# Reading the interface of a minibinder for an Enterococcus bacteriocin immunity protein

The target is a bacteriocin immunity protein from Enterococcus.

Target sequence: MDKESKQLVHALYNSLGSNHEENYVELKEVLMKVYKKLDKPINDDLVMSRLVNYIYFKNLTQKLKFTEEQNQIITKMNEIAKTAGVNNAYKGYLGSVSQFD

Starting binder sequence: SLYAAIAAKTDEEMTEEDVRELKVLLRRLLREFAEAKRRLAATGDGREAARLEARIADLGSQIPDTAELLYLVQQALLAREDREERRRRGLPPN

Co-folded model of the target and the binder:
Amino acid sequence: MDKESKQLVHALYNSLGSNHEENYVELKEVLMKVYKKLDKPINDDLVMSRLVNYIYFKNLTQKLKFTEEQNQIITKMNEIAKTAGVNNAYKGYLGSVSQFD
Amino acid sequence: SLYAAIAAKTDEEMTEEDVRELKVLLRRLLREFAEAKRRLAATGDGREAARLEARIADLGSQIPDTAELLYLVQQALLAREDREERRRRGLPPN
């Protein structure tokens, strides 16, 4: 019985399949780290905010193509992220995998 | 504003120029954010610090919104290109 944040992260991860292109491999790594963080009693809004902003920033430089299903998942993730309010603000760090350690 | 004009578009109205304009905007916001952070770290003036903190907060709220819109425009253009390519090859729509 997984909470919605974990379900969305899992769904996006699975939808990427075994894609070996570097940008998709990095995204899968980030999704795995986020999934583990969401196992803890944590503020999901903040974690999802950082994840969604990572995805948007990565797309700035890499033109990651997502299917309509994947974009629907990311949209739902962003709805959770926006409930973080002021915590959704940019803090001076985008695009780093290490922010999810 | 540029953000508002592009945000009001349907997917079909979005263009490569919108991508270029949003990239310019986002880079400007990031530069201004970094500069404001540097100035805040250097200042000993409380009034200047307060103004810089307000500026940083304002930029920090705009940057994710701009990045999101850029993402949406890029995905709309990629989806349109994919539909055109599939049509040229006689494949069903994606």

Every structure and binding outcome here is computed, not measured.

## The middle of helix 3

What follows from E to R at position 68? The binder's glutamate touches target Y56, hydrogen-bonds to N78 and forms a salt bridge with K82.

Prediction: A large gain, making this mutant the current lead. Arginine gives up the salt bridge, lies against target Y56 and N78, and hydrogen-bonds to Y56 and T75. A larger side chain without negative charge may suit this patch.

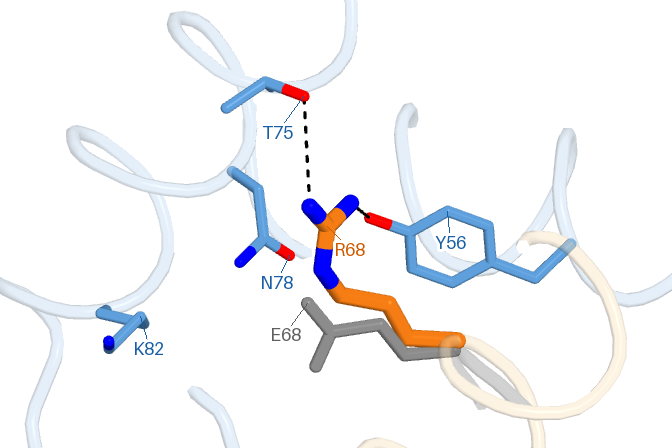
E (gray) to R (orange) at binder position 68, with target Y56, T75, N78 and K82 in blue. The close-ups each come from a single predicted structure, whose polar contacts are dashed; the text goes by what most predictions agree on, which may be fewer bonds.

How does Q to V at position 75 fare? The glutamine hydrogen-bonds to target N71 and to the loop backbone at target L64 and F66.

Prediction: Predicted affinity falls sharply, and no reliable bound arrangement emerges. Valine's side chain cannot make those hydrogen bonds, a likely cause.

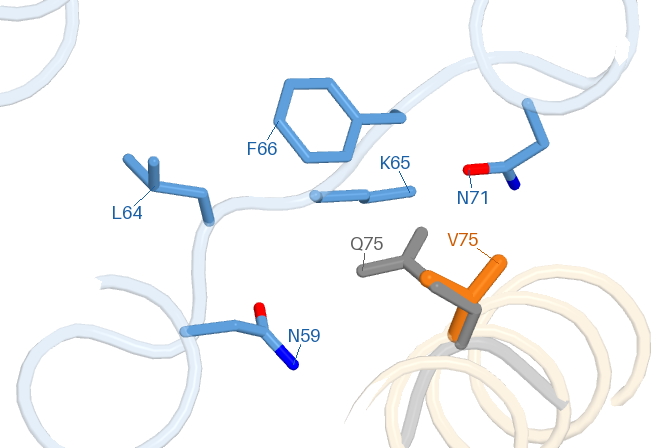
Q to V at position 75, overlaid on the lead's pose near target L64, F66 and N71.

What about Y to Q at position 71 with Q to L at position 75? The tyrosine sits against target Y56, F66 and I74 and hydrogen-bonds to N71, while binder Q75 holds the loop backbone.

Prediction: The pair is predicted to be severely damaging, leaving the binder's placement uncertain. An aromatic ring and the loop-binding amide disappear together, so either loss could be responsible.

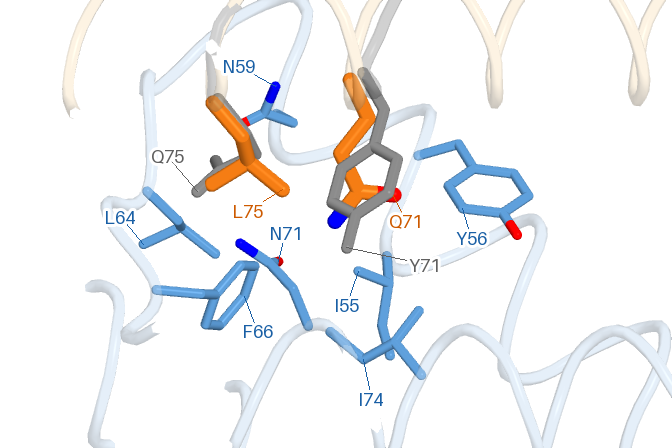
Y to Q at position 71 and Q to L at position 75, overlaid on the lead's pose near target Y56, F66 and N71.

## Helix 2 and its neighbours on helix 3

Does F to I at position 33 matter? This helix 2 phenylalanine rests against target Y90 and K91.

Prediction: The change is tolerated, and the current lead stays. Isoleucine keeps only target Y90, and binder P64 loses touch with that residue, suggesting that the lost contacts contribute little.

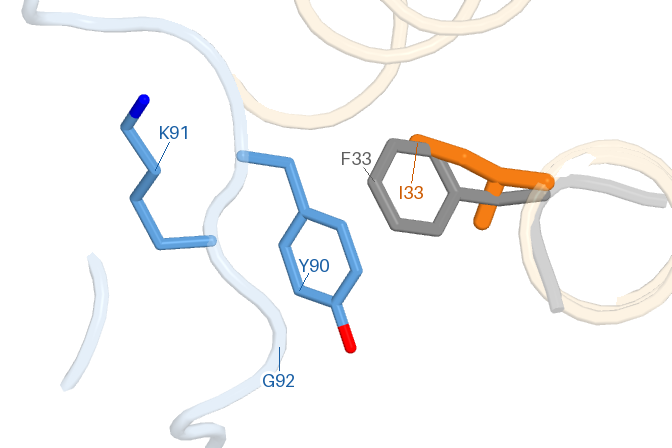
F to I at position 33, with target Y90, K91 and G92.

What happens when F to V at position 33 accompanies Q to S at position 75? The phenylalanine meets target Y90 and K91, and the glutamine meets target L64, F66 and N71.

Prediction: A large loss, with no dependable model of the complex. Serine may be too short to replace glutamine's bonds, though this mutant does not separate the changes.

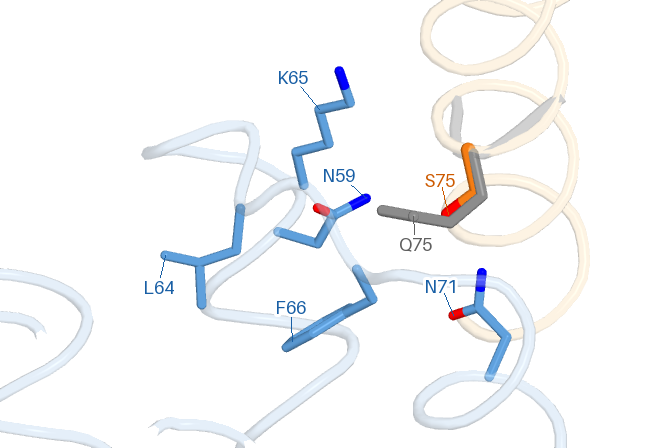
Q to S at position 75, overlaid on the lead's pose near target L64, F66 and N71.

What does P to L at position 64 do? The proline lies within helix 3 and touches target Y90.

Prediction: It is predicted to be advantageous and joins the current lead. Leucine meets target Y56. Binder L26, R68 and L78 gain contacts with target F57, T75 and K63 respectively, while binder L30 and F33 leave target Y90. Replacing proline may regularize the helix and let the binder settle differently.

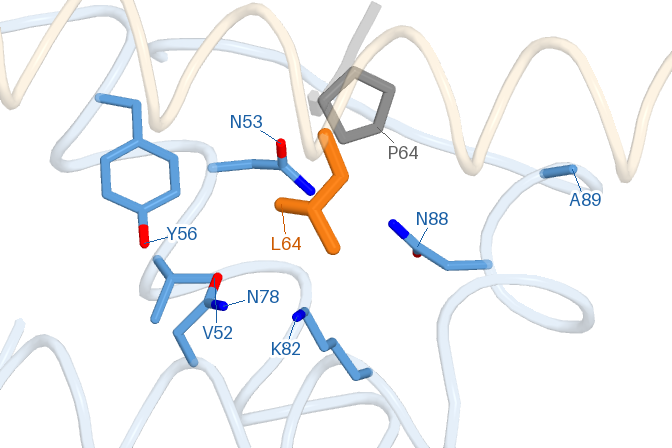
P to L at position 64, with target V52, N53, Y56 and N78.

And L to Y at position 64, where the leucine leans on target Y56?

Prediction: Predicted affinity falls, so leucine stays. Tyrosine keeps target Y56, reaches V86 and hydrogen-bonds to N78, but binder R68 loses target T75 and binder L78 loses target K63. The long ring may displace neighbouring parts of the interface.

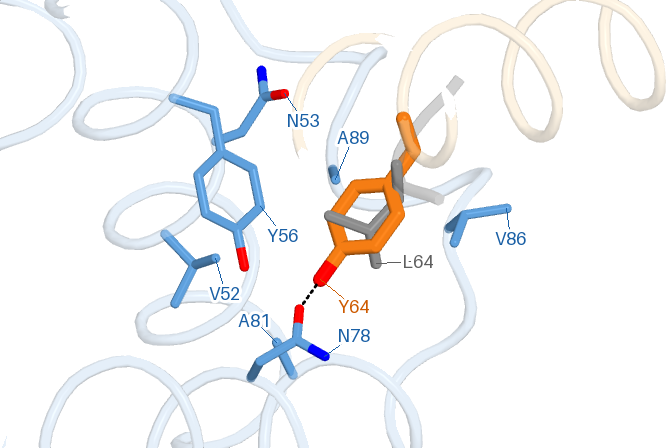
L to Y at position 64, with target Y56, N78 and V86.

How do F to L at position 33 and R to F at position 68 combine? Binder F33 now has no consistent partner, while R68 touches target Y56, T75 and N78, hydrogen-bonding to the first two.

Prediction: Little changes, and neither is kept. Binder L33 reaches target Y90, and binder F68 covers arginine's patch without its hydrogen bonds. Covering that surface may matter more than positive charge, although the paired change clouds this inference.

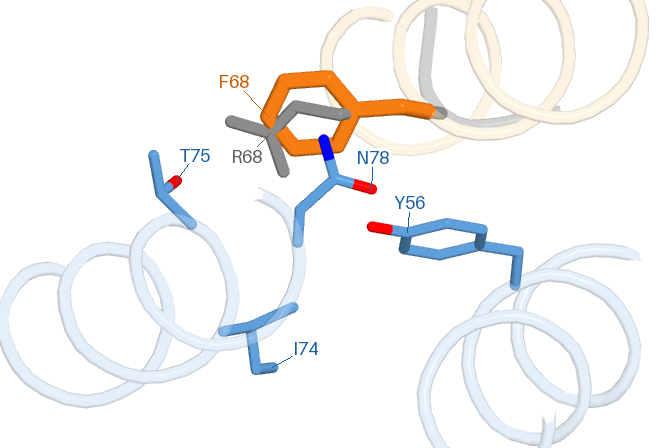
R to F at position 68, with target Y56, I74, T75 and N78.

What comes of L to M at position 30, whose leucine only grazes target F57 and L94?

Prediction: Predicted affinity holds level, and leucine remains. Methionine makes fuller contact with both target residues, so the contacts alone do not explain the flat result.

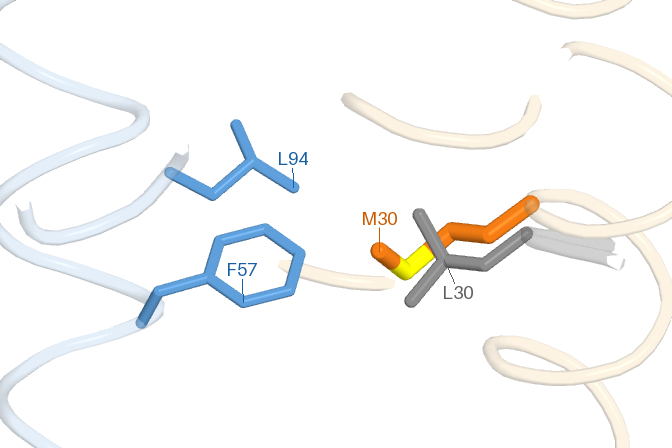
L to M at position 30, with target F57 and L94.

## Around target Y56, L60 and F66

What is the effect of L to F at position 70? The binder's leucine sits against target L60.

Prediction: A loss, and the mutant is set aside. Phenylalanine touches target N59 as well as L60, and further contacts appear elsewhere. These additions do not explain the decline, though the rigid ring may fit less comfortably.

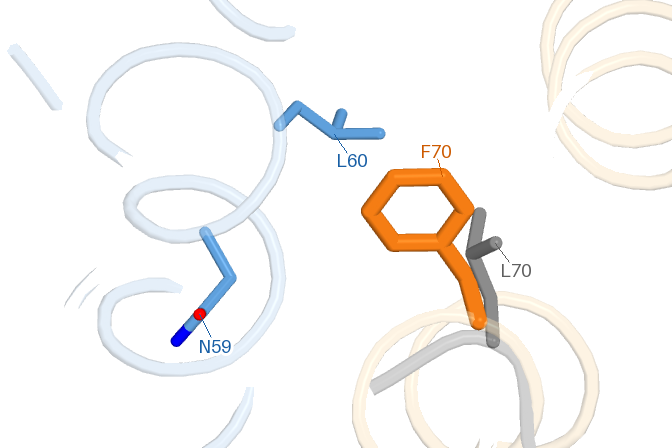
L to F at position 70, with target N59 and L60.

What about L to I at position 70 with Y to F at position 71? The leucine touches target L60, while the tyrosine contacts target Y56, F66 and I74 and hydrogen-bonds to N71.

Prediction: Predicted affinity rises, and both changes enter the current lead. Isoleucine keeps target L60, and phenylalanine keeps the ring's neighbours and adds target N59. Binder Q75 now hydrogen-bonds to target N71, and binder I63 meets target F57. The hydroxyl seems dispensable in this largely hydrophobic site, but neither change can be credited alone.

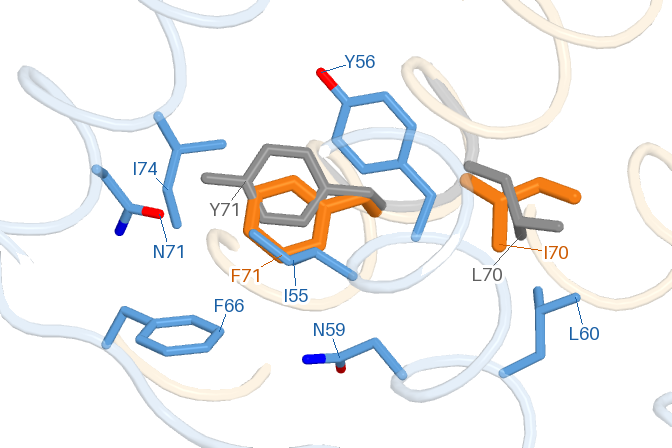
L to I at position 70 and Y to F at position 71, with target Y56, N59, L60, F66 and I74.

How do K to L at position 37 and L to H at position 64 fare? The lysine brushes target G92, and the leucine contacts target Y56.

Prediction: The pair is tolerated but is not carried forward. Binder L37 merely skims target Y90. Histidine keeps target Y56 and hydrogen-bonds to N53 and N78, while binder R68 loses its bond to target T75. Gains and losses may cancel.

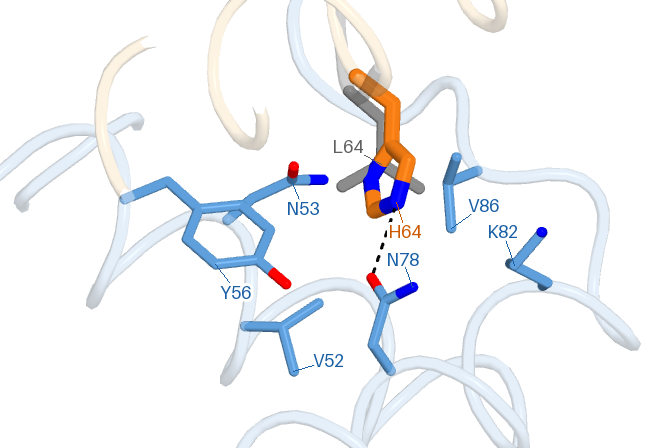
L to H at position 64, with target N53, Y56 and N78.

## The target's loops

What does Q to L at position 75 do alone? The glutamine rests on target F66 and bonds to N71 and the backbone of target L64 and F66.

Prediction: A steep loss, with no convincing docked arrangement. Leucine offers similar bulk without the amide, which points to hydrogen bonding as the requirement.

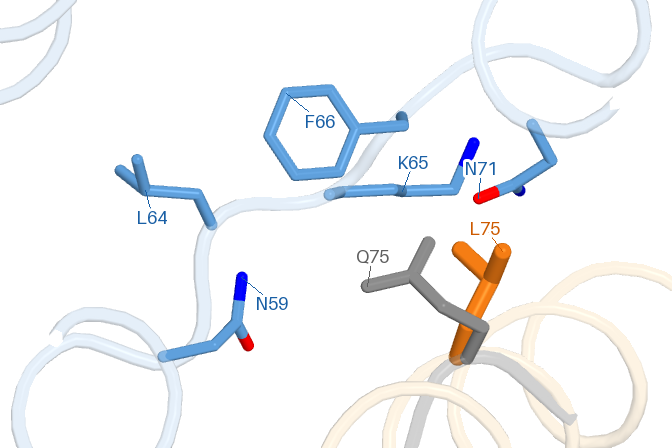
Q to L at position 75, overlaid on the lead's pose near target L64, F66 and N71.

What about Q to D at position 75, facing the same target backbone and N71?

Prediction: This is predicted to be highly damaging, and the binder cannot be placed reliably. Aspartate is shorter and charged, and it normally only accepts hydrogen bonds. The loop probably needs glutamine's reach and its ability to both donate and accept.

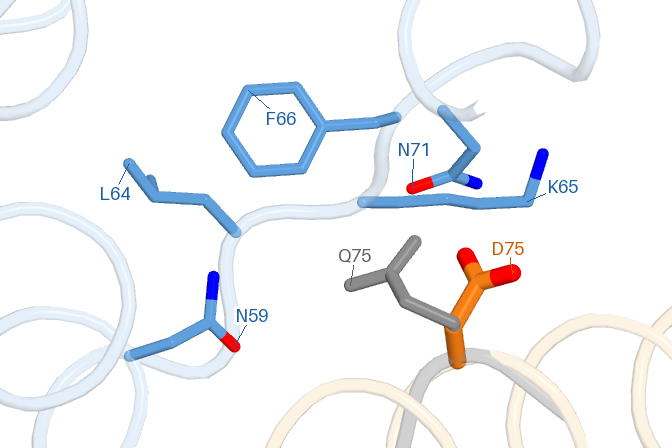
Q to D at position 75, overlaid on the lead's pose near target L64, F66 and N71.

Does A to Q at position 57 make a difference? This helix 3 alanine scarcely reaches target A89.

Prediction: The effect is about neutral, and the current lead stands. Glutamine meets target N87, and binder I63 and L64 engage target Y90, while binder D82 loses contact with target K65. This exchange appears to be worth little.

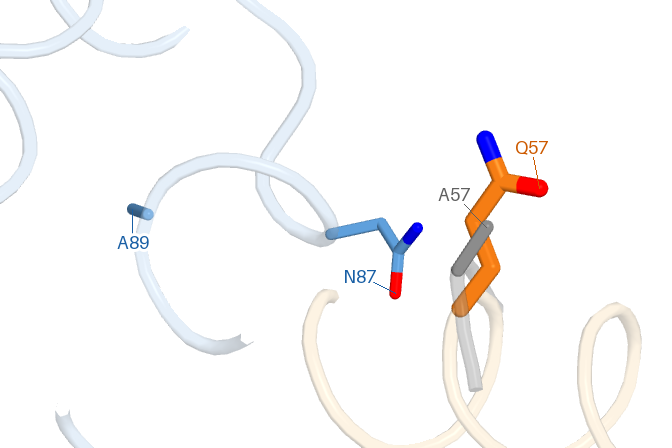
A to Q at position 57, with target N87 and A89.

And I to Y at position 56 of the binder, which also just brushes target A89?

Prediction: Predicted affinity is essentially unchanged, so isoleucine stays. The tyrosine only skirts target Y90 and K91, probably too peripheral to matter.

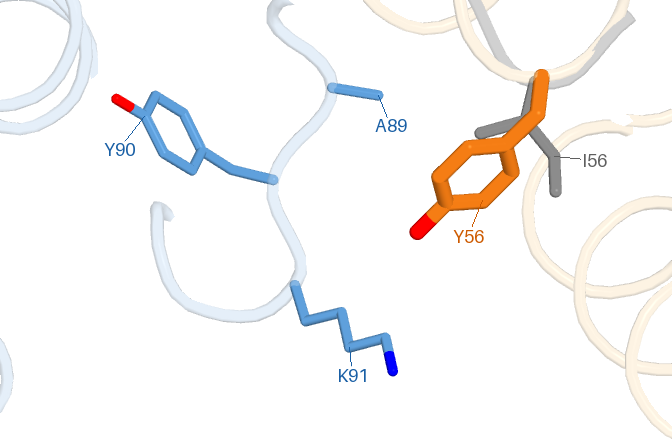
I to Y at binder position 56, with target A89, Y90 and K91.

What results from F to Y at position 71 with Q to F at position 75? Binder F71 nestles among target Y56, N59, F66 and I74, while binder Q75 bonds to the target's loop backbone and N71.

Prediction: A large loss, with no trustworthy complex. Earlier leads accommodate tyrosine at position 71, so removing the glutamine is the likelier cause.

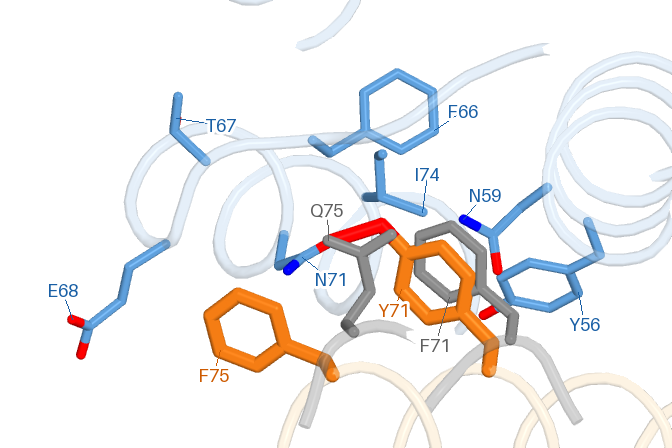
F to Y at position 71 and Q to F at position 75, with target Y56, F66, N71 and I74.

## What this target wants

The best design overall carries E to R at position 68, P to L at position 64, L to I at position 70 and Y to F at position 71. It shows a large predicted gain over the start, with a confidently modelled interface.

Its sequence: SLYAAIAAKTDEEMTEEDVRELKVLLRRLLREFAEAKRRLAATGDGREAARLEARIADLGSQILDTARLIFLVQQALLAREDREERRRRGLPPN

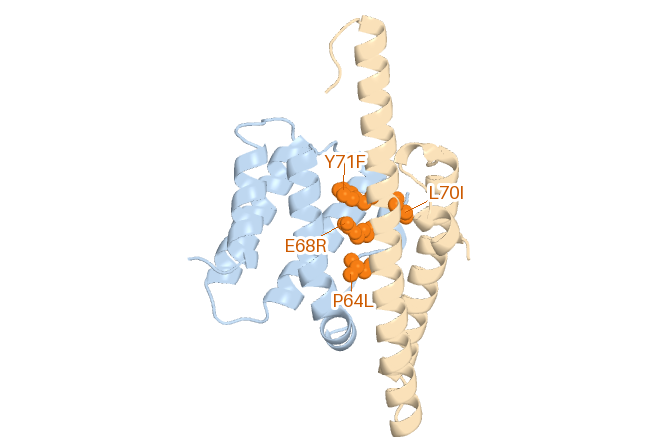
The whole final complex, with the target pale blue, the binder pale orange and side chains that differ from the start as orange spheres.

The predictions favor an interface carried by binder helix 3. Above all, they favor glutamine at position 75, bonded to the backbone of target L64 and F66. Every mutant replacing it shows a large predicted loss.

Around target Y56, they favor leucine at binder position 64 over proline or tyrosine, and arginine at 68 over glutamate. Histidine at 64 and phenylalanine at 68 each appear acceptable within a paired change. Binder I70 and F71 are favored together, the first against target L60 and the second among target Y56, N59, F66 and I74, whereas phenylalanine at 70 is disfavored.

Binder L26, L30, I63 and A67 supply hydrophobic cover for target F57, though their individual importance is not established. The changes tried at binder positions 30, 33, 37, 56 and 57 offer no predicted benefit, even where they add contacts.